# Side-chain requirements for a minibinder to a Trifolium B3 domain

A protein surface rich in lysine, arginine and small polar residues poses a difficult chemical problem, because a binder must replace the water around these groups with well-placed partners of its own. The site examined here, on a TF-B3 domain-containing protein from Trifolium, is such a surface, spread over loops, helices and a strand and broken by a few nonpolar side chains. All structures and binding outcomes reported here were computed, and none was measured.

Target sequence: MATERNSLQASPMSFKNSEAKKEANQFTSTLENPHFTIKLKSNHWNVYKPRIQISFARKYLCLKKKIIKLRFDEELWTVNLASYPSEPAVKLSEGWSQFVEENKLQPGDVCVFELFNEEDIVFDVHVFRGRN

Starting design, a 90-residue minibinder: MLTKQERLDNYYDNIYAVIDEVIDEYPNLSKKERFKKLAEYLKGLKEELEKRGFKLKLDEKKGNYYIINPDGTKQYIALDDLEEFLKENQ

Backbone model:
């Protein structure tokens, strides 16, 4: 067994075990609004901050935006954005872990962030549970 | 027409989607080690694709990747979907 094969097998196993990503992709195929998707990783408290695609962030968040709002289950959540001068990245930061904890998101869950209003920068969040 | 920045953004979105997969499986890698692992990972995927008659190419005008199928047709693909593609096209 080659080391390269073990690495490849590990990636497909993680991806293949999530029906949530399949459901999320089906849902996003019906969306006309701008959106991005985040798959919740297994160890989010281990310095993981979900990356927003830079193509999305530059076009809709202007890279200077520091705060966004998430709408889920009729509640609003404030989440900070972090940008890093050393790489082209915008990541969800302060507030994200609280959103995850209070809405009981688990590794393998997939969140689709649908931008409803570009002026207000409020996202409707659609959650697809990986274990449910 | 895409601008230079838009093409670069697409390219980095593909690269970082794969890097994020590697970071989750190889914690504590230095930047140099991450790039080496990324290069080896992509080289391995390209070799597996070629064994099955596919070719992976970068569309420099868009900053996105595509596959040339054995019949010569093209399809665009995200880099982090290549492993699933290989499984489905064994």
């Amino acid at each position: 067994m080659a080391t390269e094969r073990n690495s490849l097998q590990a990636s497909p196993m993680s991806f293949k075990n999530s029906e949530a990503k399949k459901e999320a992709n089906q849902f996003t195929s019906t969306l006309e609004n701008p959106h991005f998707t985040i798959k919740l990783k297994s160890n989010h408290w281990n310095v993981y901050k979900p990356r927003i695609q830079i193509s999305f962030a530059r076009k809709y968040l202007c890279l200077k935006k520091k705060i966004i709002k998430l709408r889920f289950d009729e509640e609003l959540w404030t989440v900070n954005l972090a940008s890093y001068p050393s790489e082209p990245a915008v990541k969800l930061s302060e507030g994200w872990s609280q959103f995850v904890e209070e809405n009981k998101l688990q590794p393998g869950d997939v969140c689709v962030f649908e931008l409803f209003n570009e002026e207000d920068i409020v996202f409707d969040v659609h959650v697809f549970r990986g274990r449910n | 027409m895409l601008t230079k920045q838009e093409r670069l953004d697409n390219y980095y979105d593909n690269i970082y989607a794969v890097i994020d997969e590697v970071i989750d499986e190889y914690p504590n890698l230095s930047k140099k080690e991450r790039f080496k692992k990324l290069a080896e990972y992509l080289k391995g995927l390209k070799e597996e694709l070629e064994k099955r008659g596919f070719k992976l190419k970068l569309d420099e005008k868009k900053g996105n990747y595509y596959i040339i199928n054995p019949d010569g047709t093209k399809q665009y693909i995200a880099l982090d979907d290549l492993e699933e593609f290989l499984k489905e096209n064994q």

The starting design bound mainly through helix 1. Its Gln5, Asp9 and Asp13 met the target's Gln53, Ile54, Ser55 and Arg58, its Tyr12 and Tyr16 lay against target Pro88, and its Asp20 paired with target Arg51. From helix 3, Asp81 formed a salt bridge with target Lys21. All mutations were made in the binder, and each mutant was compared with its parent, the best design up to that point.

## 1. E21F

The E21F mutant was predicted to underperform the parent. Binder Glu21, in helix 1, had only grazed target Lys39 and Lys41, but Phe21 found no lasting partner and the binder shifted. Even a loosely held carboxylate probably suited these lysines better than an aromatic ring.

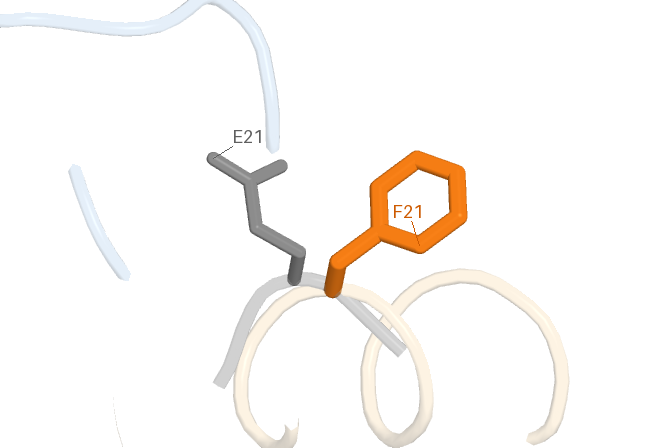
E21F, with the old binder superposed on the new pose, the old side chain in gray and the new in orange; target residues, blue in the close-ups, are too distant to appear here. Only one of the repeated predictions is pictured each time, with dashes for its possible hydrogen bonds; only those that persist from model to model count as bonds in the text.

## 2. E83N

E83N seemed to enhance predicted affinity. Glu83, in helix 3, had made no stable contact, whereas Asn83 packed against target Met13 and hydrogen-bonded to its backbone. A short, neutral amide is well suited to exposed main chain. The binder also shifted, and its Asp24 gained a hydrogen bond to the backbone of target Ser42, which may have contributed. This mutant became the parent.

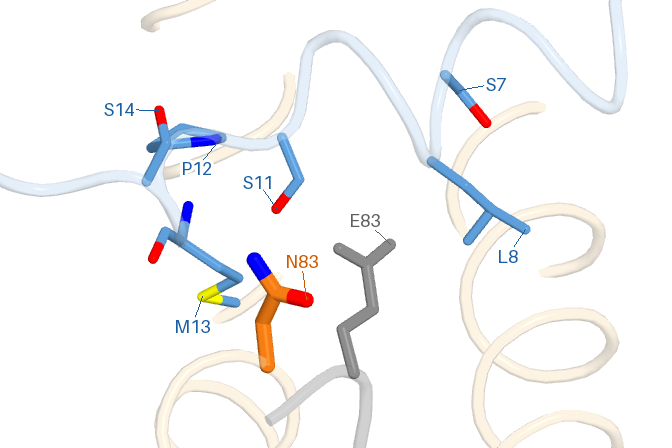
E83N beside the target segment that includes Pro12, Met13 and Ser14.

## 3. D24W

With D24W, modelled binding came out far weaker than the parent's. Asp24, in helix 1, had rested against target Lys41 and hydrogen-bonded to both the side chain and backbone of Ser42. In a shifted pose, Trp24 touched target Ser42 and His44 without these bonds, suggesting that bulk could not replace polar pairing at this loop.

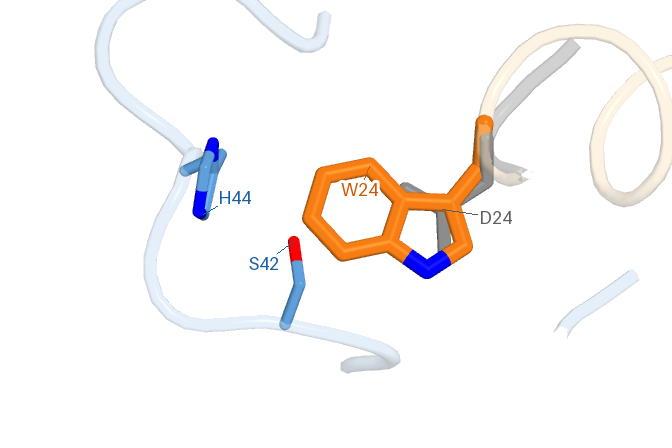
D24W with target Ser42 and His44, the old binder superposed on the new pose.

## 4. D24N and E25L

The D24N/E25L mutant was predicted to fall far short of the parent. Asn24 lost the hydrogen bonds to target Ser42 and lay against Asn43 instead, while binder Tyr12 slipped off target Pro88. Neither Glu25 nor Leu25 engaged the target. Loss of the carboxylate at position 24 would also fit the tryptophan result, although E25L could not be excluded as a cause.

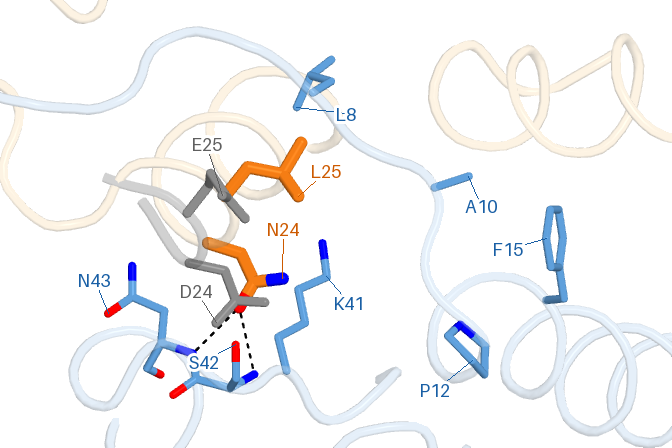
D24N and E25L, with target residues including Lys41, Ser42 and Asn43.

## 5. Y41F and E84I

Together, Y41F and E84I appeared to raise computed affinity. In helix 2, Tyr41 had only brushed target Ser11, whereas Phe41 packed against Pro12. In helix 3, Ile84 gave up the hydrogen bond from Glu84 to target Ser18 but packed against Ser18, Lys21 and Lys22. Lysine has a long hydrocarbon stem, which can support a nonpolar neighbor.

As the pose adjusted, binder Asp81 gained a hydrogen bond to target Asn25, and binder Lys87 gained one to Ser18. This comparison alone could not apportion the benefit, and both mutations passed into the new parent.

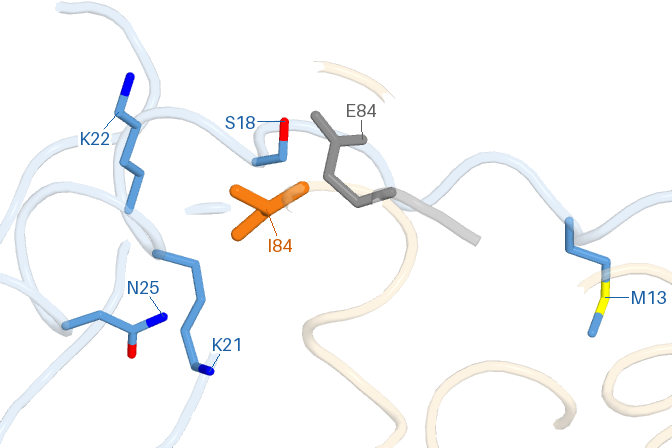
E84I with target Ser18, Lys21, Lys22 and Asn25.

## 6. D80L

With D80L, predicted binding was far weaker than the parent's. Asp80, in helix 3, had been only marginally in contact with target Phe15 and Lys21, and Leu80 merely grazed Lys21. The binder moved, losing the packing of Asp13 on target Ile54 and the hydrogen bonds from Asp24 to target Ser42 and from Lys87 to target Ser18. The slight contacts of position 80 did not explain so large an effect.

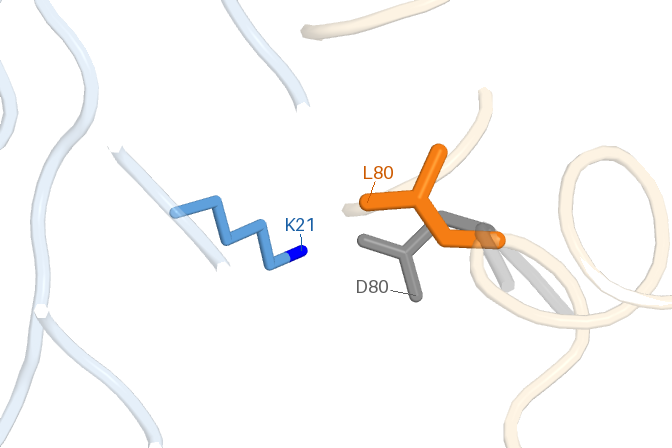
D80L near target Lys21, the old binder superposed on the new pose.

## 7. D9E and E21A

The D9E/E21A mutant greatly underperformed the parent in the prediction. Glu9 kept the contacts of Asp9 with target Ile54, Ser55 and Arg58, including the salt bridge. In this parent, binder Glu21 packed on target Phe15 and formed salt bridges with Lys39 and Lys41, and Ala21 retained only the packing. The lost charge was the more obvious suspect, but the longer Glu9 might also have driven the shift that took binder Tyr12 off target Pro88.

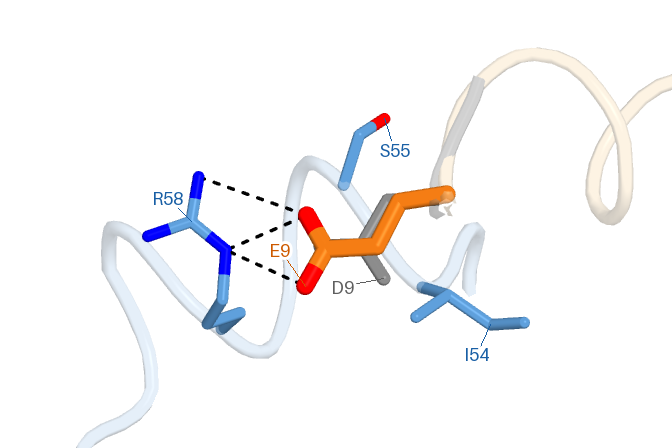
D9E with target Ile54, Ser55 and Arg58.

## 8. I23K

I23K seemed to leave predicted affinity intact. Ile23, in helix 1, had only skimmed target Asn43, and Lys23 came near the like charge of target Lys91. A flexible side chain at the rim can presumably escape such repulsion by turning toward solvent. The parent was retained.

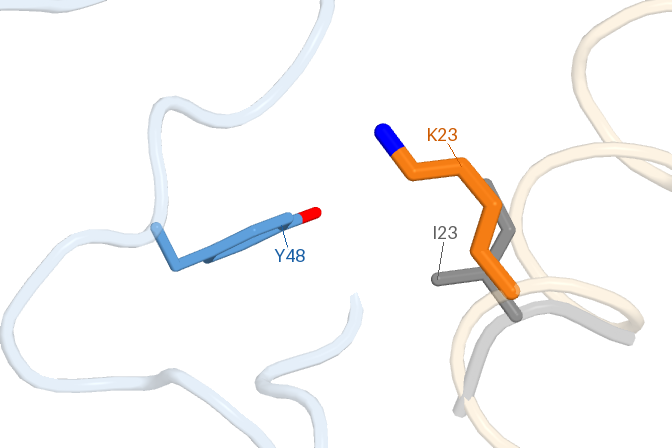
I23K near target Tyr48.

## 9. D9Y

With D9Y, computed binding came out far below the parent's. Tyr9 abandoned the Asp9 site on target Ile54, Ser55 and Arg58 and made only glancing contact with Lys49 and Lys91. Binder Gln5 also left target Arg58, and both Tyr12 and Tyr16 left target Pro88. The small acid paired with Arg58 therefore appeared to hold this end of helix 1 in register.

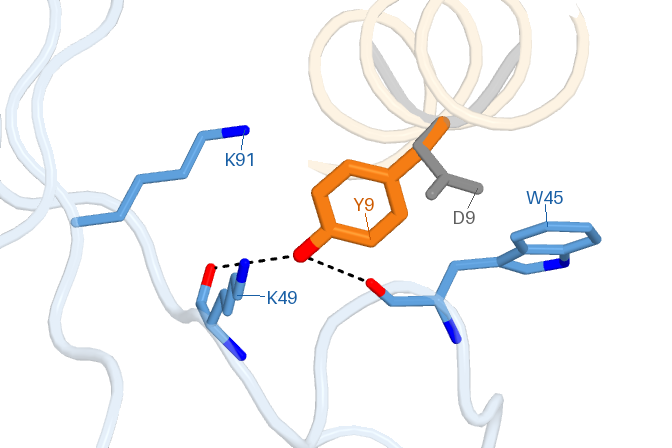
D9Y with target Trp45, Lys49 and Lys91, the old binder superposed on the new pose.

## 10. D80E and D81L

The D80E/D81L mutant was predicted to bind much less well than the parent. Leu81 still touched target Lys21 but lacked the salt bridge to it and the hydrogen bond to Asn25 that Asp81 had made. Glu80 took over the pairing with Lys21, yet the pose shifted, binder Ile84 lost that lysine, and binder Lys87 released target Ser18. The placement of the acid may thus have mattered, although either mutation could have been responsible.

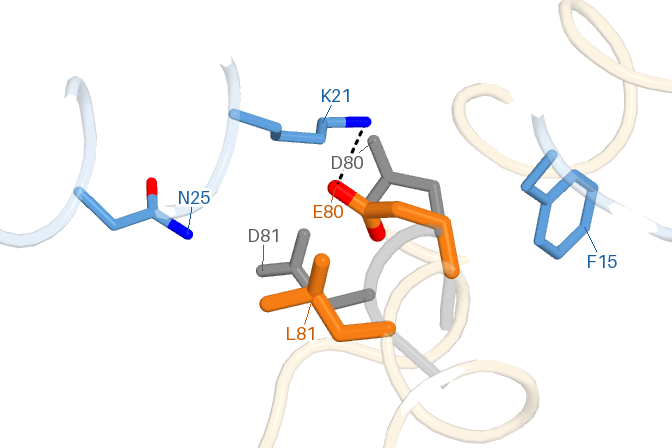
D80E and D81L with target Phe15, Lys21 and Asn25.

## 11. Y16R and G44E

Y16R with G44E appeared to preserve modelled affinity. Tyr16 had packed on target Arg51 and Pro88, whereas Arg16 kept only Arg51, a like charge. In helix 2, Glu44 brushed target Pro12 and Met13, which Gly44 had not contacted. Binder Asp20 lost its salt bridge to Arg51, and Asp24 lost hydrogen bonds to target Ser42 and Asn43. Binder Tyr12 may have compensated, since it gained a hydrogen bond to Arg51 and packing on target Ile54. Neither mutation was kept.

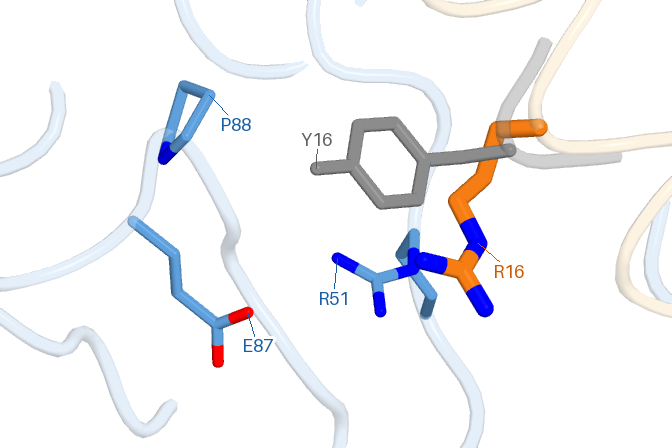
Y16R with target Arg51, Glu87 and Pro88.

## 12. E21M

With E21M, binding was predicted to be weaker than the parent's. Met21 packed on target Met13, in place of the Glu21 contact with Phe15 and the salt bridges to Lys39 and Lys41. The binder shifted, and its Lys87 lost target Ser18. This single mutation supported the inference that nonpolar contact could not substitute for charge here.

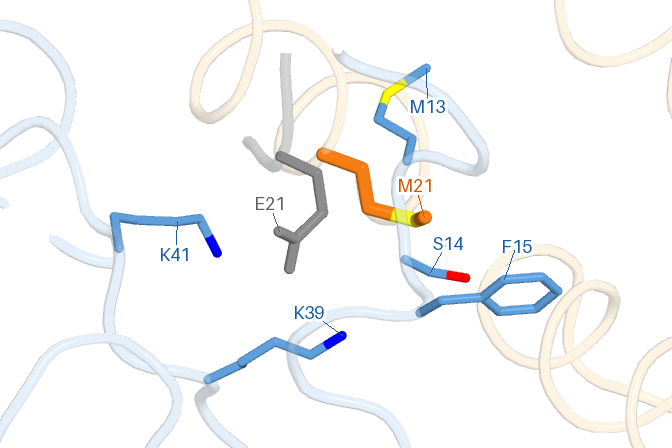
E21M with target Met13, Phe15, Lys39 and Lys41.

## 13. D80P

The D80P mutant's predicted binding trailed that of the parent. Pro80 just reached target Phe15. In the shifted pose, binder Tyr26 gained a hydrogen bond to the backbone of target Pro12, but Asp13 lost target Ile54 and Lys87 lost target Ser18, as they had with leucine. Asp80 may have helped to shape helix 3 or to position it, though its contacts left this unresolved.

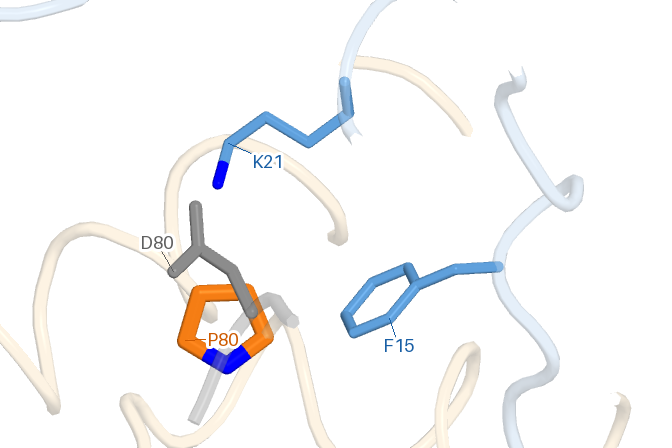
D80P near target Phe15 and Lys21.

## 14. Q5W

Q5W seemed to diminish predicted affinity sharply. Gln5, near the start of helix 1, had packed against target Arg58. Tryptophan can stack on arginine, but this mutant could not be placed reliably on the target, so no contact could be identified as the cause.

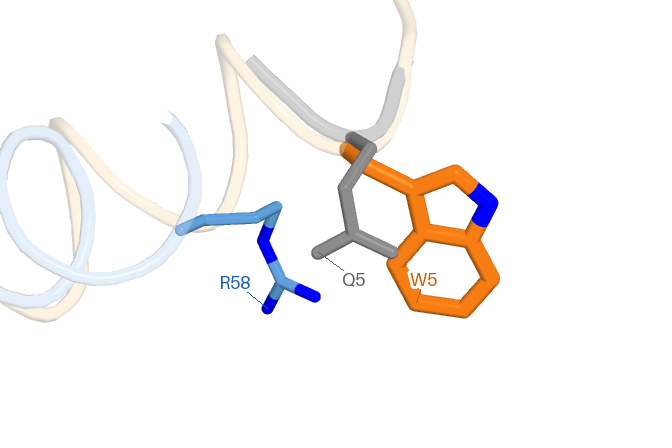
Q5W near target Arg58, the mutant superposed on the parent's pose.

## 15. Q5R and E21L

With Q5R and E21L, modelled binding came out weaker than the parent's. Arg5 still packed on target Arg58 but brought a like charge to it. Leu21 kept target Phe15 and forfeited the salt bridges to Lys39 and Lys41. The binder shifted, its Tyr12 and Tyr16 leaving target Pro88 and its Asp24 losing the backbone of target Asn43. Both mutations plausibly worsened the charge match, and their effects could not be separated.

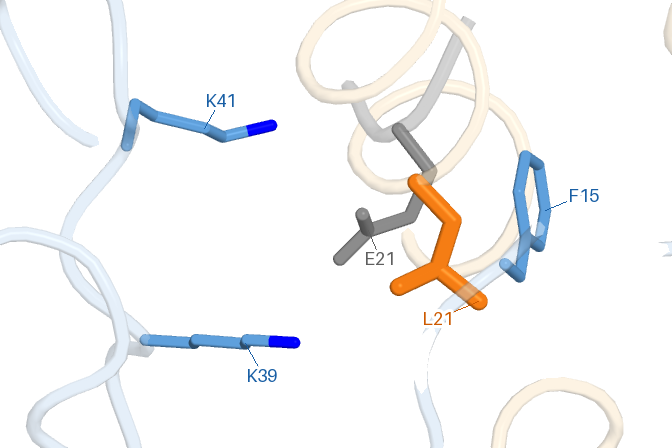
E21L with target Phe15, Lys39 and Lys41.

## 16. E21R and L45E

The E21R/L45E mutant was predicted to underperform the parent by a wide margin. The binder adopted a different pose, in which Arg21 had no persistent partner. Repulsion from target Lys39 and Lys41 was a likely contributor. Position 45, in helix 2, engaged the target neither before nor after, but replacing leucine with a charged residue could have disturbed the binder's own packing.

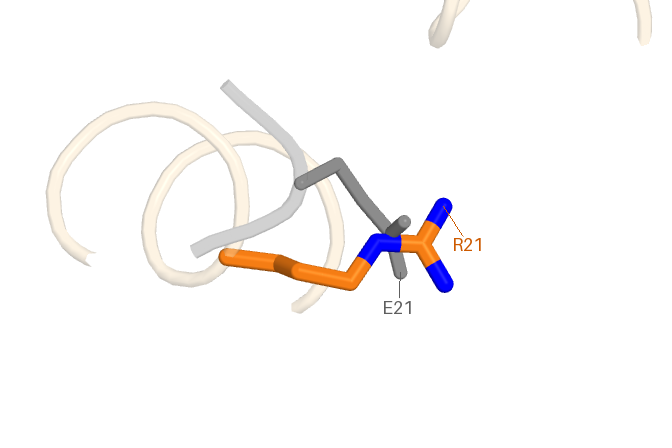
E21R, with the old binder superposed on the new pose and no target residue near enough to be drawn.

## 17. K87E

K87E appeared to leave computed affinity unchanged. Binder Glu87, in helix 3, hydrogen-bonded to target Ser18 as Lys87 had, and added a salt bridge to target Lys22. An exposed ion pair may barely repay the cost of shedding water, and the parent already offered that lysine an acid in Glu88. The mutation was not adopted.

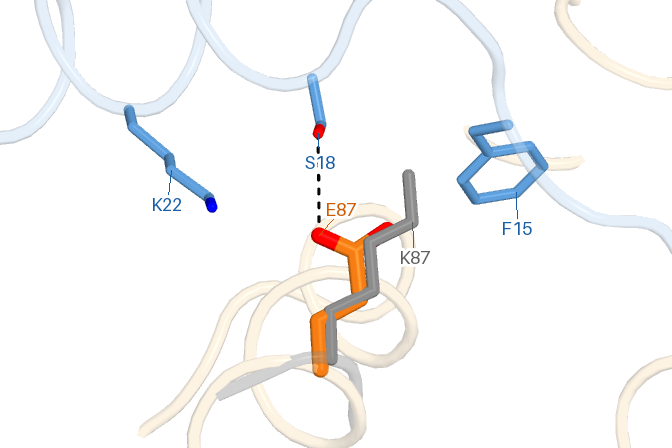
K87E with target Phe15, Ser18 and Lys22.

## 18. F41Y

With the reversion F41Y, predicted binding was about equal to the parent's. Binder Tyr41 packed on target Phe15 where Phe41 had used Pro12, and the hydrogen bonds from Asp24 to the target Asn43 backbone and from Lys87 to target Ser18 were lost. Because either ring served, the gain in mutant 5 most likely came from E84I. The parent was retained.

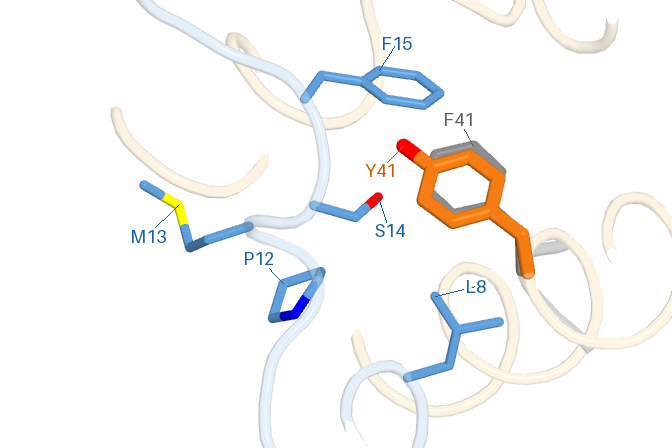
F41Y with target residues including Pro12, Met13 and Phe15.

## The final design and the preferences of the site

The best design overall was mutant 5, carrying Y41F, E83N and E84I. It was predicted to bind far better than the starting design, with a confidently modelled interface.

Final sequence: MLTKQERLDNYYDNIYAVIDEVIDEYPNLSKKERFKKLAEFLKGLKEELEKRGFKLKLDEKKGNYYIINPDGTKQYIALDDLNIFLKENQ

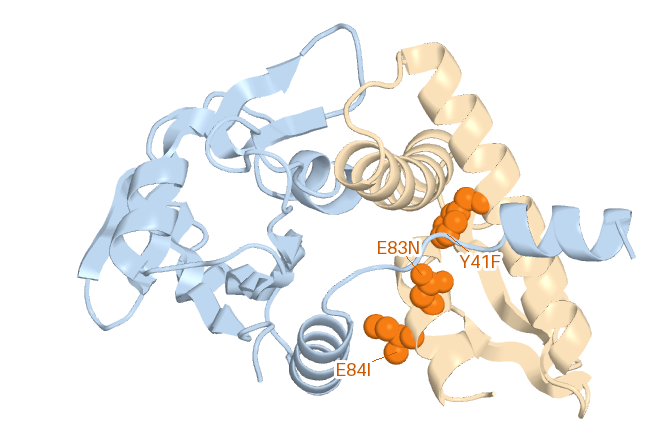
The final complex, with the target in pale blue, the binder in pale orange and the side chains that differ from the start as orange spheres.

Along helix 1, the predictions favored acids matched to the target's basic and polar groups: Asp9 at Arg58, Glu21 at Lys39 and Lys41, and Asp24 at the loop bearing Ser42 and Asn43. Binder Asp13, which hydrogen-bonded to target Ile54 and Ser55, and Tyr12, on target Pro88, also formed part of the interface but were never mutated.

In helix 3, the predictions favored Asp81 facing target Lys21 and Asn25, and the nonpolar Ile84 against target Ser18, Lys21 and Lys22. They also favored the neutral Asn83, which in the final model lay on target Phe15. Binder positions 23, 41 and 87 tolerated the alternatives tried, as did positions 16 and 44 when changed together.

The predictions argued against large aromatics at binder positions 5, 9 and 24, against removing the charge of Glu21, and against replacing Asp80 despite its slight contact. Overall, they favored keeping carboxylates in register with the target's charges and adding nonpolar bulk selectively, as with the isoleucine beside the target's helical lysines.